A binder for this site on a barstar family protein from Deinococcus had to cover exposed aromatic rings while accommodating the acidic side chains and backbone polar groups around them, on a surface made largely of loops. All structures and binding effects described here were predicted computationally, and none was measured.

The target sequence was: MNLSALTETGPTCVHFASVQEVAAFLEHPCDLAVFHLRGAELGSEAQVFSRVARAMGFPAWFEHHRDALGDGLRDLAWHPAHGYLLIVWDAEEASARALEVLRHSWECSAPSWHVPSDHDEFGPLHPTPFHLVLVGQESRVFSDPAGEG

The starting design, a helical minibinder of 93 residues, was: GRRRVERDIDRVLELHREGRGKEALAIFERISDPEALVSVMSSSRELFPLAMAPFFARRIFKRFKDVLSPEKREELRELFRFFQELREEAINQ

In silico complex, binder last:
């Protein structure tokens, strides 16, 4: 997996990576602000709100619901950076529903960072990378024991 | 009027400095005069911490986009641009 793409804007698809790949990338993460989540702490939708807010330093007025999470992920003014990287370690330990809430919120937010649109009057001044990396064995993350996910 | 909005904004800023962000947001959300709100925020823009300012500007637009005059909509866009330029400066420090 070529993680050099994390320093550039691009498609809004989650990245799957090994511990070794991410550890190597983090030796030189360039100008990215890097945030860490642990899969075991993502057991519910409520934990997604609280754990993301804690990891990314959301202000005290942050409301714990999906719309507010999306607004916060599109804002990040409390942590100015040339780009953002959110890492979920041990992603296989997270609940599938919690990961889906996180992934969806990130997917809805990342395009405004990557490709500031004429329709977003209040977006960033410049294209800004914002990526989500799930660390773990790809075959085990989002697995559906009945076959299809 | 404007004087009431000025007092409310002073209180919002005070509460934020005290770490009472939910109370600050509650006062901000009760301000119902959008023309005065944009004017007061614009004249006080240098007092706003970067952590709250773009969010508050977006919230004004979301709440009042259909009732703001064209002049105040443009003033709000310029206010937001000012905060985004401050963001760029903060990145480089």
């Amino acid at each position: 997996m070529n993680l050099s793409a994390l320093t550039e804007t691009g498609p809004t698809c989650v990245h799957f990576a090994s511990v070794q790949e991410v550890a190597a990338f983090l030796e030189h993460p360039c100008d990215l602000a890097v945030f860490h989540l642990r899969g075991a702490e993502l057991g519910s939708e409520a934990q997604v709100f609280s754990r993301v807010a804690r990891a990314m330093g959301f202000p005290a007025w942050f409301e714990h619901h999906r719309d507010a999470l999306g607004d916060g992920l599109r804002d990040l003014a409390w942590h100015p950076a040339h780009g953002y990287l959110l890492i979920v370690w041990d992603a296989e330990e997270a609940s599938a529903r919690a990961l889906e809430v996180l992934r969806h919120s990130w997917e809805c937010s990342a395009p405004s960072w990557h490709v500031p649109s004429d329709h977003d009057e209040f977006g960033p001044l410049h294209p800004t990378p914002f990526h989500l990396v799930l660390v773990g064995q790809e075959s085990r993350v989002f697995s559906d024991p009945a076959g299809e996910g | 009027g404007r004087r009431r909005v000025e007092r409310d904004i002073d209180r919002v800023l005070e509460l934020h400095r005290e770490g009472r962000g939910k109370e600050a947001l509650a006062i901000f959300e009760r301000i119902s005069d959008p023309e005065a709100l944009v004017s007061v925020m614009s004249s006080s823009r240098e007092l706003f911490p970067l952590a709250m300012a773009p969010f508050f500007a977006r919230r004004i637009f979301k709440r009042f986009k259909d009732v703001l005059s064209p002049e105040k909509r443009e003033e709000l866009r310029e206010l937001f641009r000012f905060f985004q330029e401050l963001r760029e400066e903060a990145i480089n420090q």

Binder helices 4 and 5 supplied most of the initial interface. The binder's Leu25 and Phe55 lay against target Trp61, while its Arg58, Phe61, Leu76 and Phe80 gathered around target Phe122.

The R73I mutation, in helix 5, was predicted to be beneficial. Neither arginine nor isoleucine made a steady target contact there, so the effect was presumably indirect. Elsewhere, binder Phe55 gained a contact with target Phe62, and binder Gln84 lost a hydrogen bond to the backbone of target Gly123. This mutant became the baseline.

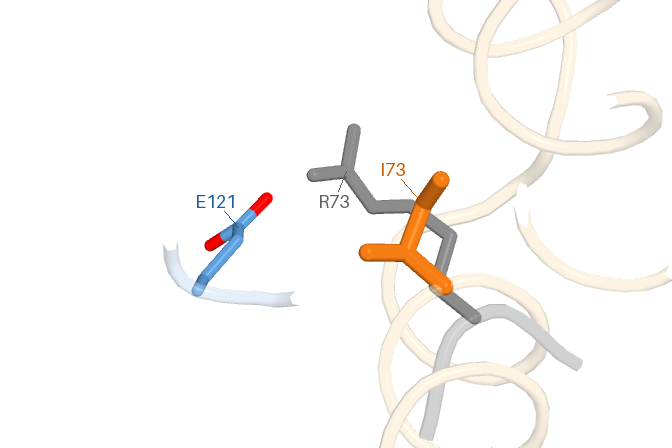
R73I is shown near target Glu121, with the old side chain gray, the new one orange and the target residue blue. In every panel, a dashed line is a polar contact in that particular model; the text goes by what most predictions agree on, which may be fewer bonds.

Combining H16T, L25F and F61W lowered predicted affinity, and the baseline was kept. In helix 1, Thr16 lost the contact that histidine had made with target Trp61, although Phe25 in helix 2 still reached that ring. The binder's new tryptophan touched target Glu121 as well as Phe122. Reduced cover of target Trp61 or crowding by the larger rings could have been responsible.

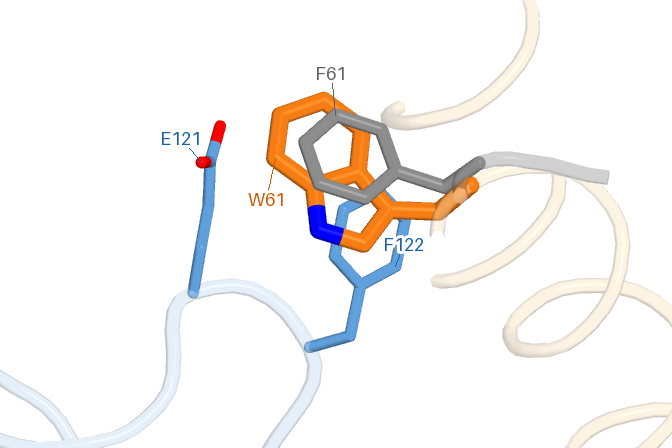
F61W is shown with target Glu121 and Phe122.

A mutant carrying A51D, P54L and F61H, all in helix 4, was superior by the score. Asp51 stayed against target Trp78 and His61 against target Phe122, while Leu54 only grazed target Asp75 and Ala77. Binder Leu50 now met Ala77, on which the proline had rested. Binder Arg58 switched its salt bridge from target Asp75 to Asp120, and binder Gln84 gained a hydrogen bond to the Phe122 backbone. Removing a proline may have let the helix settle differently, but no mutation could be credited alone. All three joined R73I in the baseline.

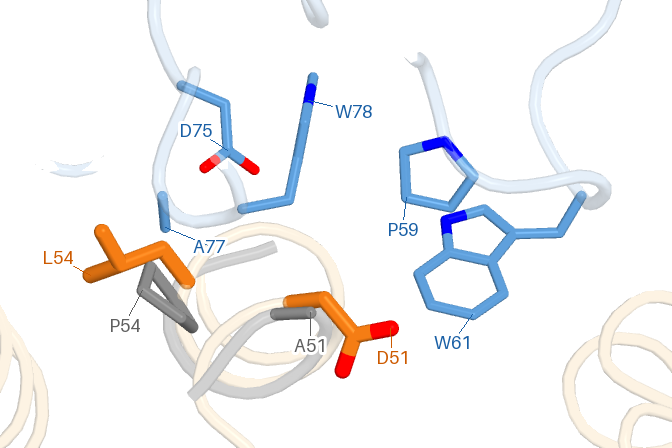
A51D and P54L are shown with target Pro59, Trp61, Asp75, Ala77 and Trp78.

With E29Q, I73R and E85R, the modelled interaction got weaker. Gln29 in helix 2 brushed target Glu63, and Arg85 in helix 5 lay on target Leu125 as the glutamate had. Binder Arg59 gained a salt bridge to Glu63. The restored Arg73 made no steady contact, but binder Phe55 lost the contact with target Phe62 that had appeared with R73I. The set was discarded.

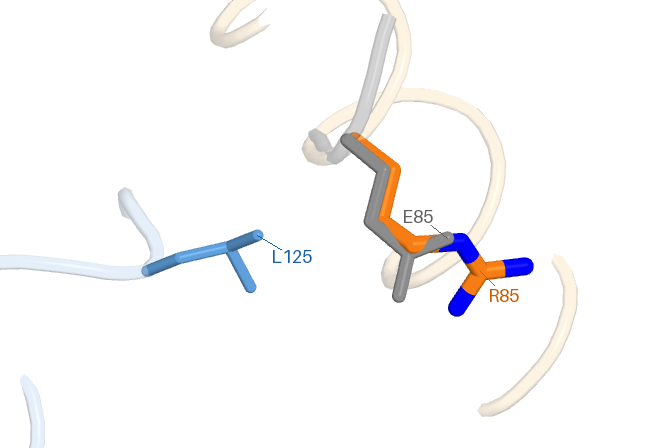
E85R, one of the three mutations, is shown beside target Leu125.

On its own, E85R was predicted to be neutral and was not retained. Either side chain rested against target Leu125, probably through its methylene groups, which would explain the indifference to charge. This pointed to I73R or E29Q as the likelier cause of the preceding loss.

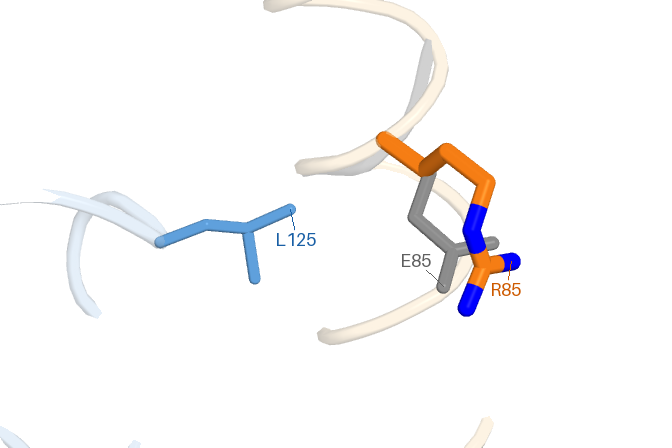
The single mutation E85R is shown beside target Leu125.

F55L, in helix 4, was predicted to destabilize the complex. Leucine preserved the contacts with target Trp61 and Phe62 and the backbone hydrogen bond to Asp75, and even reached Asp71. Nearby contacts shifted, however: binder His16 left Trp61, and binder Arg58 lost its salt bridge to target Asp120. A flat ring probably fitted the target's aromatic pair better than a branched chain, and Phe55 stayed.

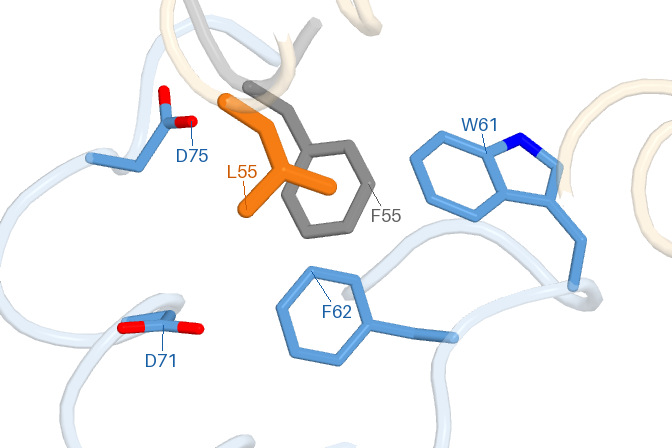
F55L is shown among target Trp61, Phe62, Asp71 and Asp75.

Predicted affinity was far lower after R87E in helix 5. The arginine had hydrogen-bonded to the target's Tyr84 and Ala81 backbone while leaning on Trp113. Glutamate did none of this and touched only target Pro80. Being shorter and unable to donate a hydrogen bond to a carbonyl, it apparently could not replace the guanidinium group, so the baseline kept Arg87.

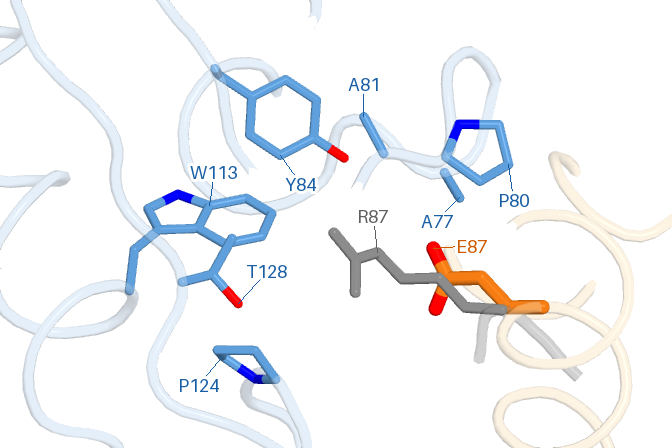
R87E is shown with target residues including Pro80, Ala81, Tyr84 and Trp113.

Together, L25M, I27V and E85R left predicted affinity about the same, and none was adopted. Methionine took over leucine's contact with target Trp61, suggesting some latitude among hydrophobic side chains at that position. Binder position 27 had no steady partner on the target before or after, and Arg85 only skimmed target Leu125.

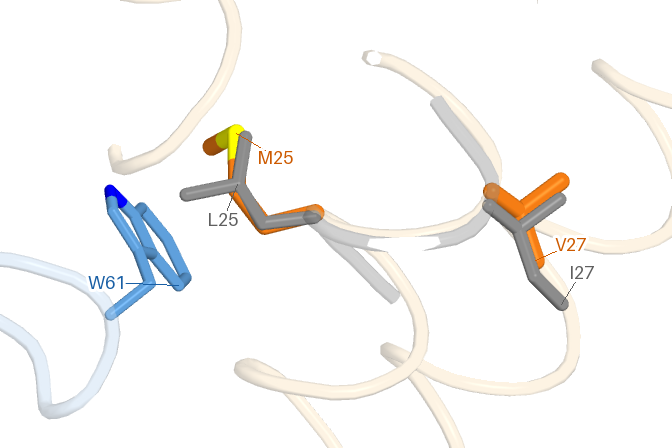
L25M and I27V are shown with target Trp61.

D10E, in helix 1, was level with the baseline by the score and was set aside. It preserved the charge and added one methylene group at a position where neither residue engaged the target.

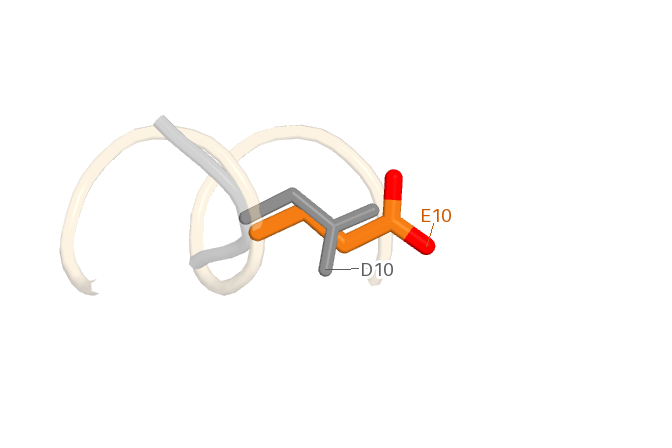
D10E is shown with no target residue close enough to draw.

The modelled interaction was essentially unchanged by I27V alone. Trimming a methyl group from this helix 2 residue neither made nor broke a target contact, and the baseline kept its isoleucine.

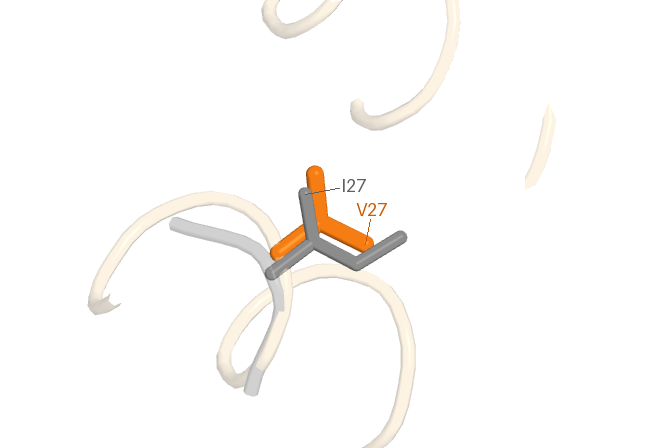
I27V is shown without target residues, none being near enough.

The helix 4 mutant with L50I, D51V and R58M was far inferior by the score and was dropped. In the baseline, Leu50 touched target Ala77, Asp51 touched target Trp78, and Arg58 held target Asp120 and Phe122. The mutant could not be placed reliably on the target, so its contacts were unknown. Methionine's lack of charge was a plausible cause, as were two new β-branched residues, which helices tend to disfavor.

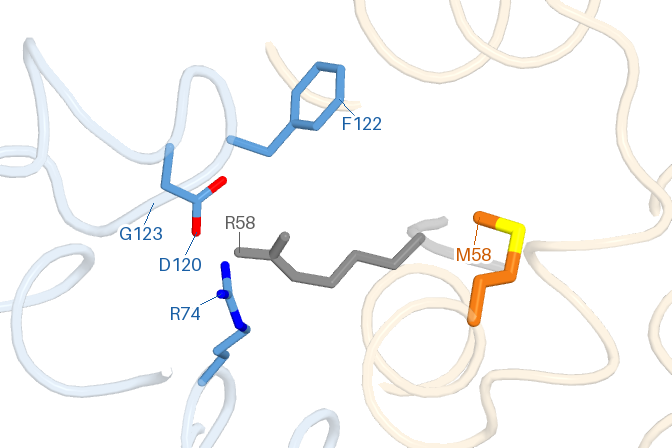
R58M is shown with target Arg74, Asp120, Phe122 and Gly123, with the mutant laid onto the baseline's pose.

H61Y, F80Y and E88M were jointly predicted to be deleterious. Both tyrosines remained on target Phe122 and added hydrogen bonds, Tyr61 to target Glu121 and Tyr80 to the Phe122 backbone. Binder Gln84 meanwhile lost its own bond to that backbone, and Met88 in helix 5 kept target His126 but let go of Leu125. The new hydrogen bonds may not have repaid these losses and the cost of desolvating the hydroxyls. The baseline stood.

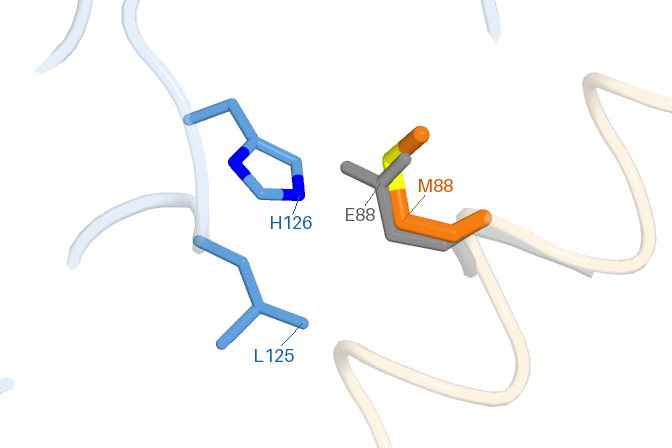
E88M is shown with target Leu125 and His126.

Introducing L25M, R58Y and E88I weakened the modelled interaction. Met25 still met target Trp61, and Ile88 still met target Leu125 and His126. Tyr58, however, lay against target Arg74, giving up the arginine's hold on Asp120 and Phe122, and binder Arg87 lost its bond to the backbone of target Ala81. The contacts made R58Y the leading suspect without isolating it, and none of the three was kept.

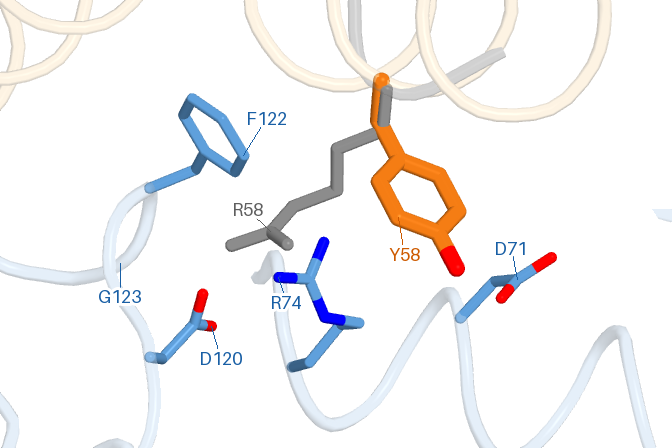
R58Y is shown with target Asp71, Arg74, Asp120, Phe122 and Gly123.

M52Y, L54W and H61Y, which put three large rings on helix 4, were predicted to destabilize the complex greatly. Tyr52 and Tyr61 maintained the contacts with target Trp61 and Phe122, respectively, and Trp54 spread over target Asp75, Ala77, Gly123 and Pro124. Yet binder His16 lost target Trp61, binder Phe55 lost target Phe62, and binder Gln84 lost its bond to the Phe122 backbone. The added bulk may have wedged the surfaces out of register, and the mutant was rejected.

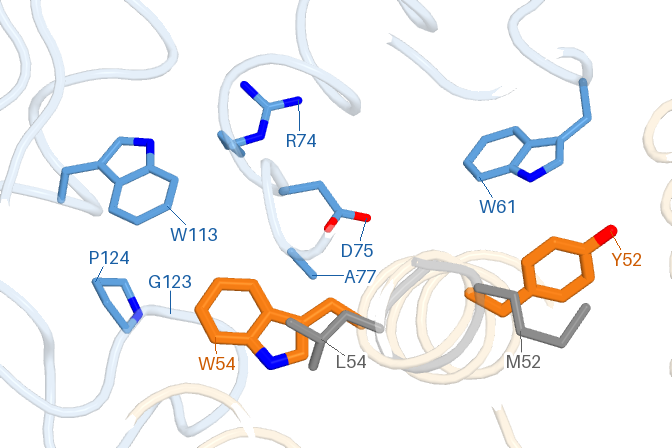
L54W and M52Y are shown with target residues including Trp61, Asp75, Ala77, Gly123 and Pro124.

For K22L, L54M and F55L together, predicted affinity was much lower than for the baseline, which remained in place. Leu22 in helix 2 added target Trp61 to the lysine's contact with Ala60, and Met54 settled on target Ala77. Leu55 kept only Trp61, losing target Phe62 and the backbone hydrogen bond to Asp75, while binder Leu50 and Met52 lost their contacts with Ala77 and Trp61. The drop exceeded that for F55L alone, suggesting that the accompanying mutations contributed.

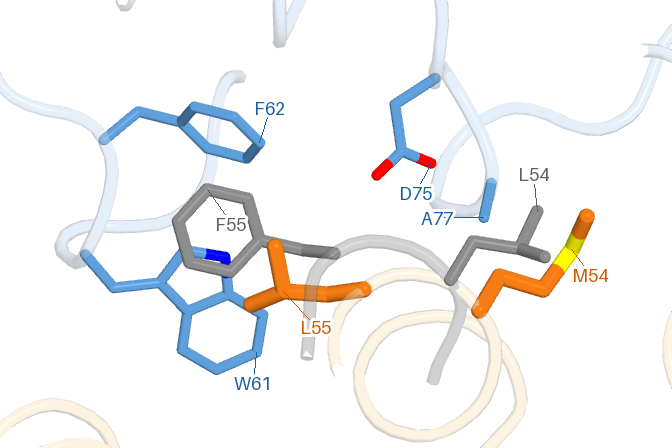
F55L and L54M are shown with target Trp61, Phe62, Asp75 and Ala77.

The single mutant R58F was inferior by the score. Phenylalanine still touched target Phe122 and also reached Arg74, but it could form neither the salt bridge to target Asp120 nor the hydrogen bond to the Phe122 backbone. A new salt bridge from binder Arg59 to target Asp71 did not make up the difference. In line with the methionine and tyrosine mutants, this suggested that position 58 needed arginine's polar head as well as its packing.

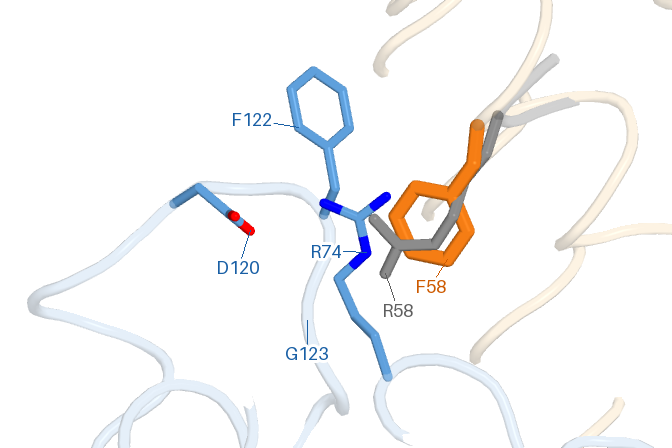
R58F is shown with target Arg74, Asp120, Phe122 and Gly123.

The best design overall carried A51D, P54L, F61H and R73I. It was far superior to the start by the score, and its interface was predicted with confidence.

Its sequence was: GRRRVERDIDRVLELHREGRGKEALAIFERISDPEALVSVMSSSRELFPLDMALFFARRIHKRFKDVLSPEKIEELRELFRFFQELREEAINQ

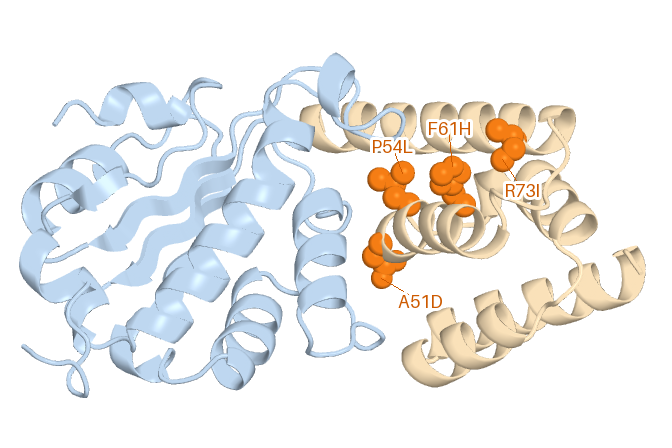
The whole final complex is shown with the target pale blue, the binder pale orange and the side chains that differ from the start as orange spheres.

The predictions favored a binder with two arginines that combined packing with polar bonds: Arg58 against target Asp120 and Phe122, and Arg87 against target Ala81, Tyr84 and Trp113. They also favored an aromatic ring at binder position 55, facing target Trp61 and Phe62. Single mutations supported each of these choices. Around them, the binder's His16, Leu25, Met52 and Phe56 covered target Trp61, and its His61, Phe80 and Gln84 engaged target Phe122. Isoleucine was preferred to arginine at binder position 73 despite making no steady contact, whereas Asp51, Leu54 and His61 were supported only as a group.

The models tolerated conservative changes at binder positions 10, 25 and 27 and a charge reversal at 85. They argued against an acid at 87, uncharged replacements at 58, leucine at 55, and several large rings added together along helix 4. Extra contacts brought no predicted benefit when the established packing and hydrogen bonds around these anchors gave way.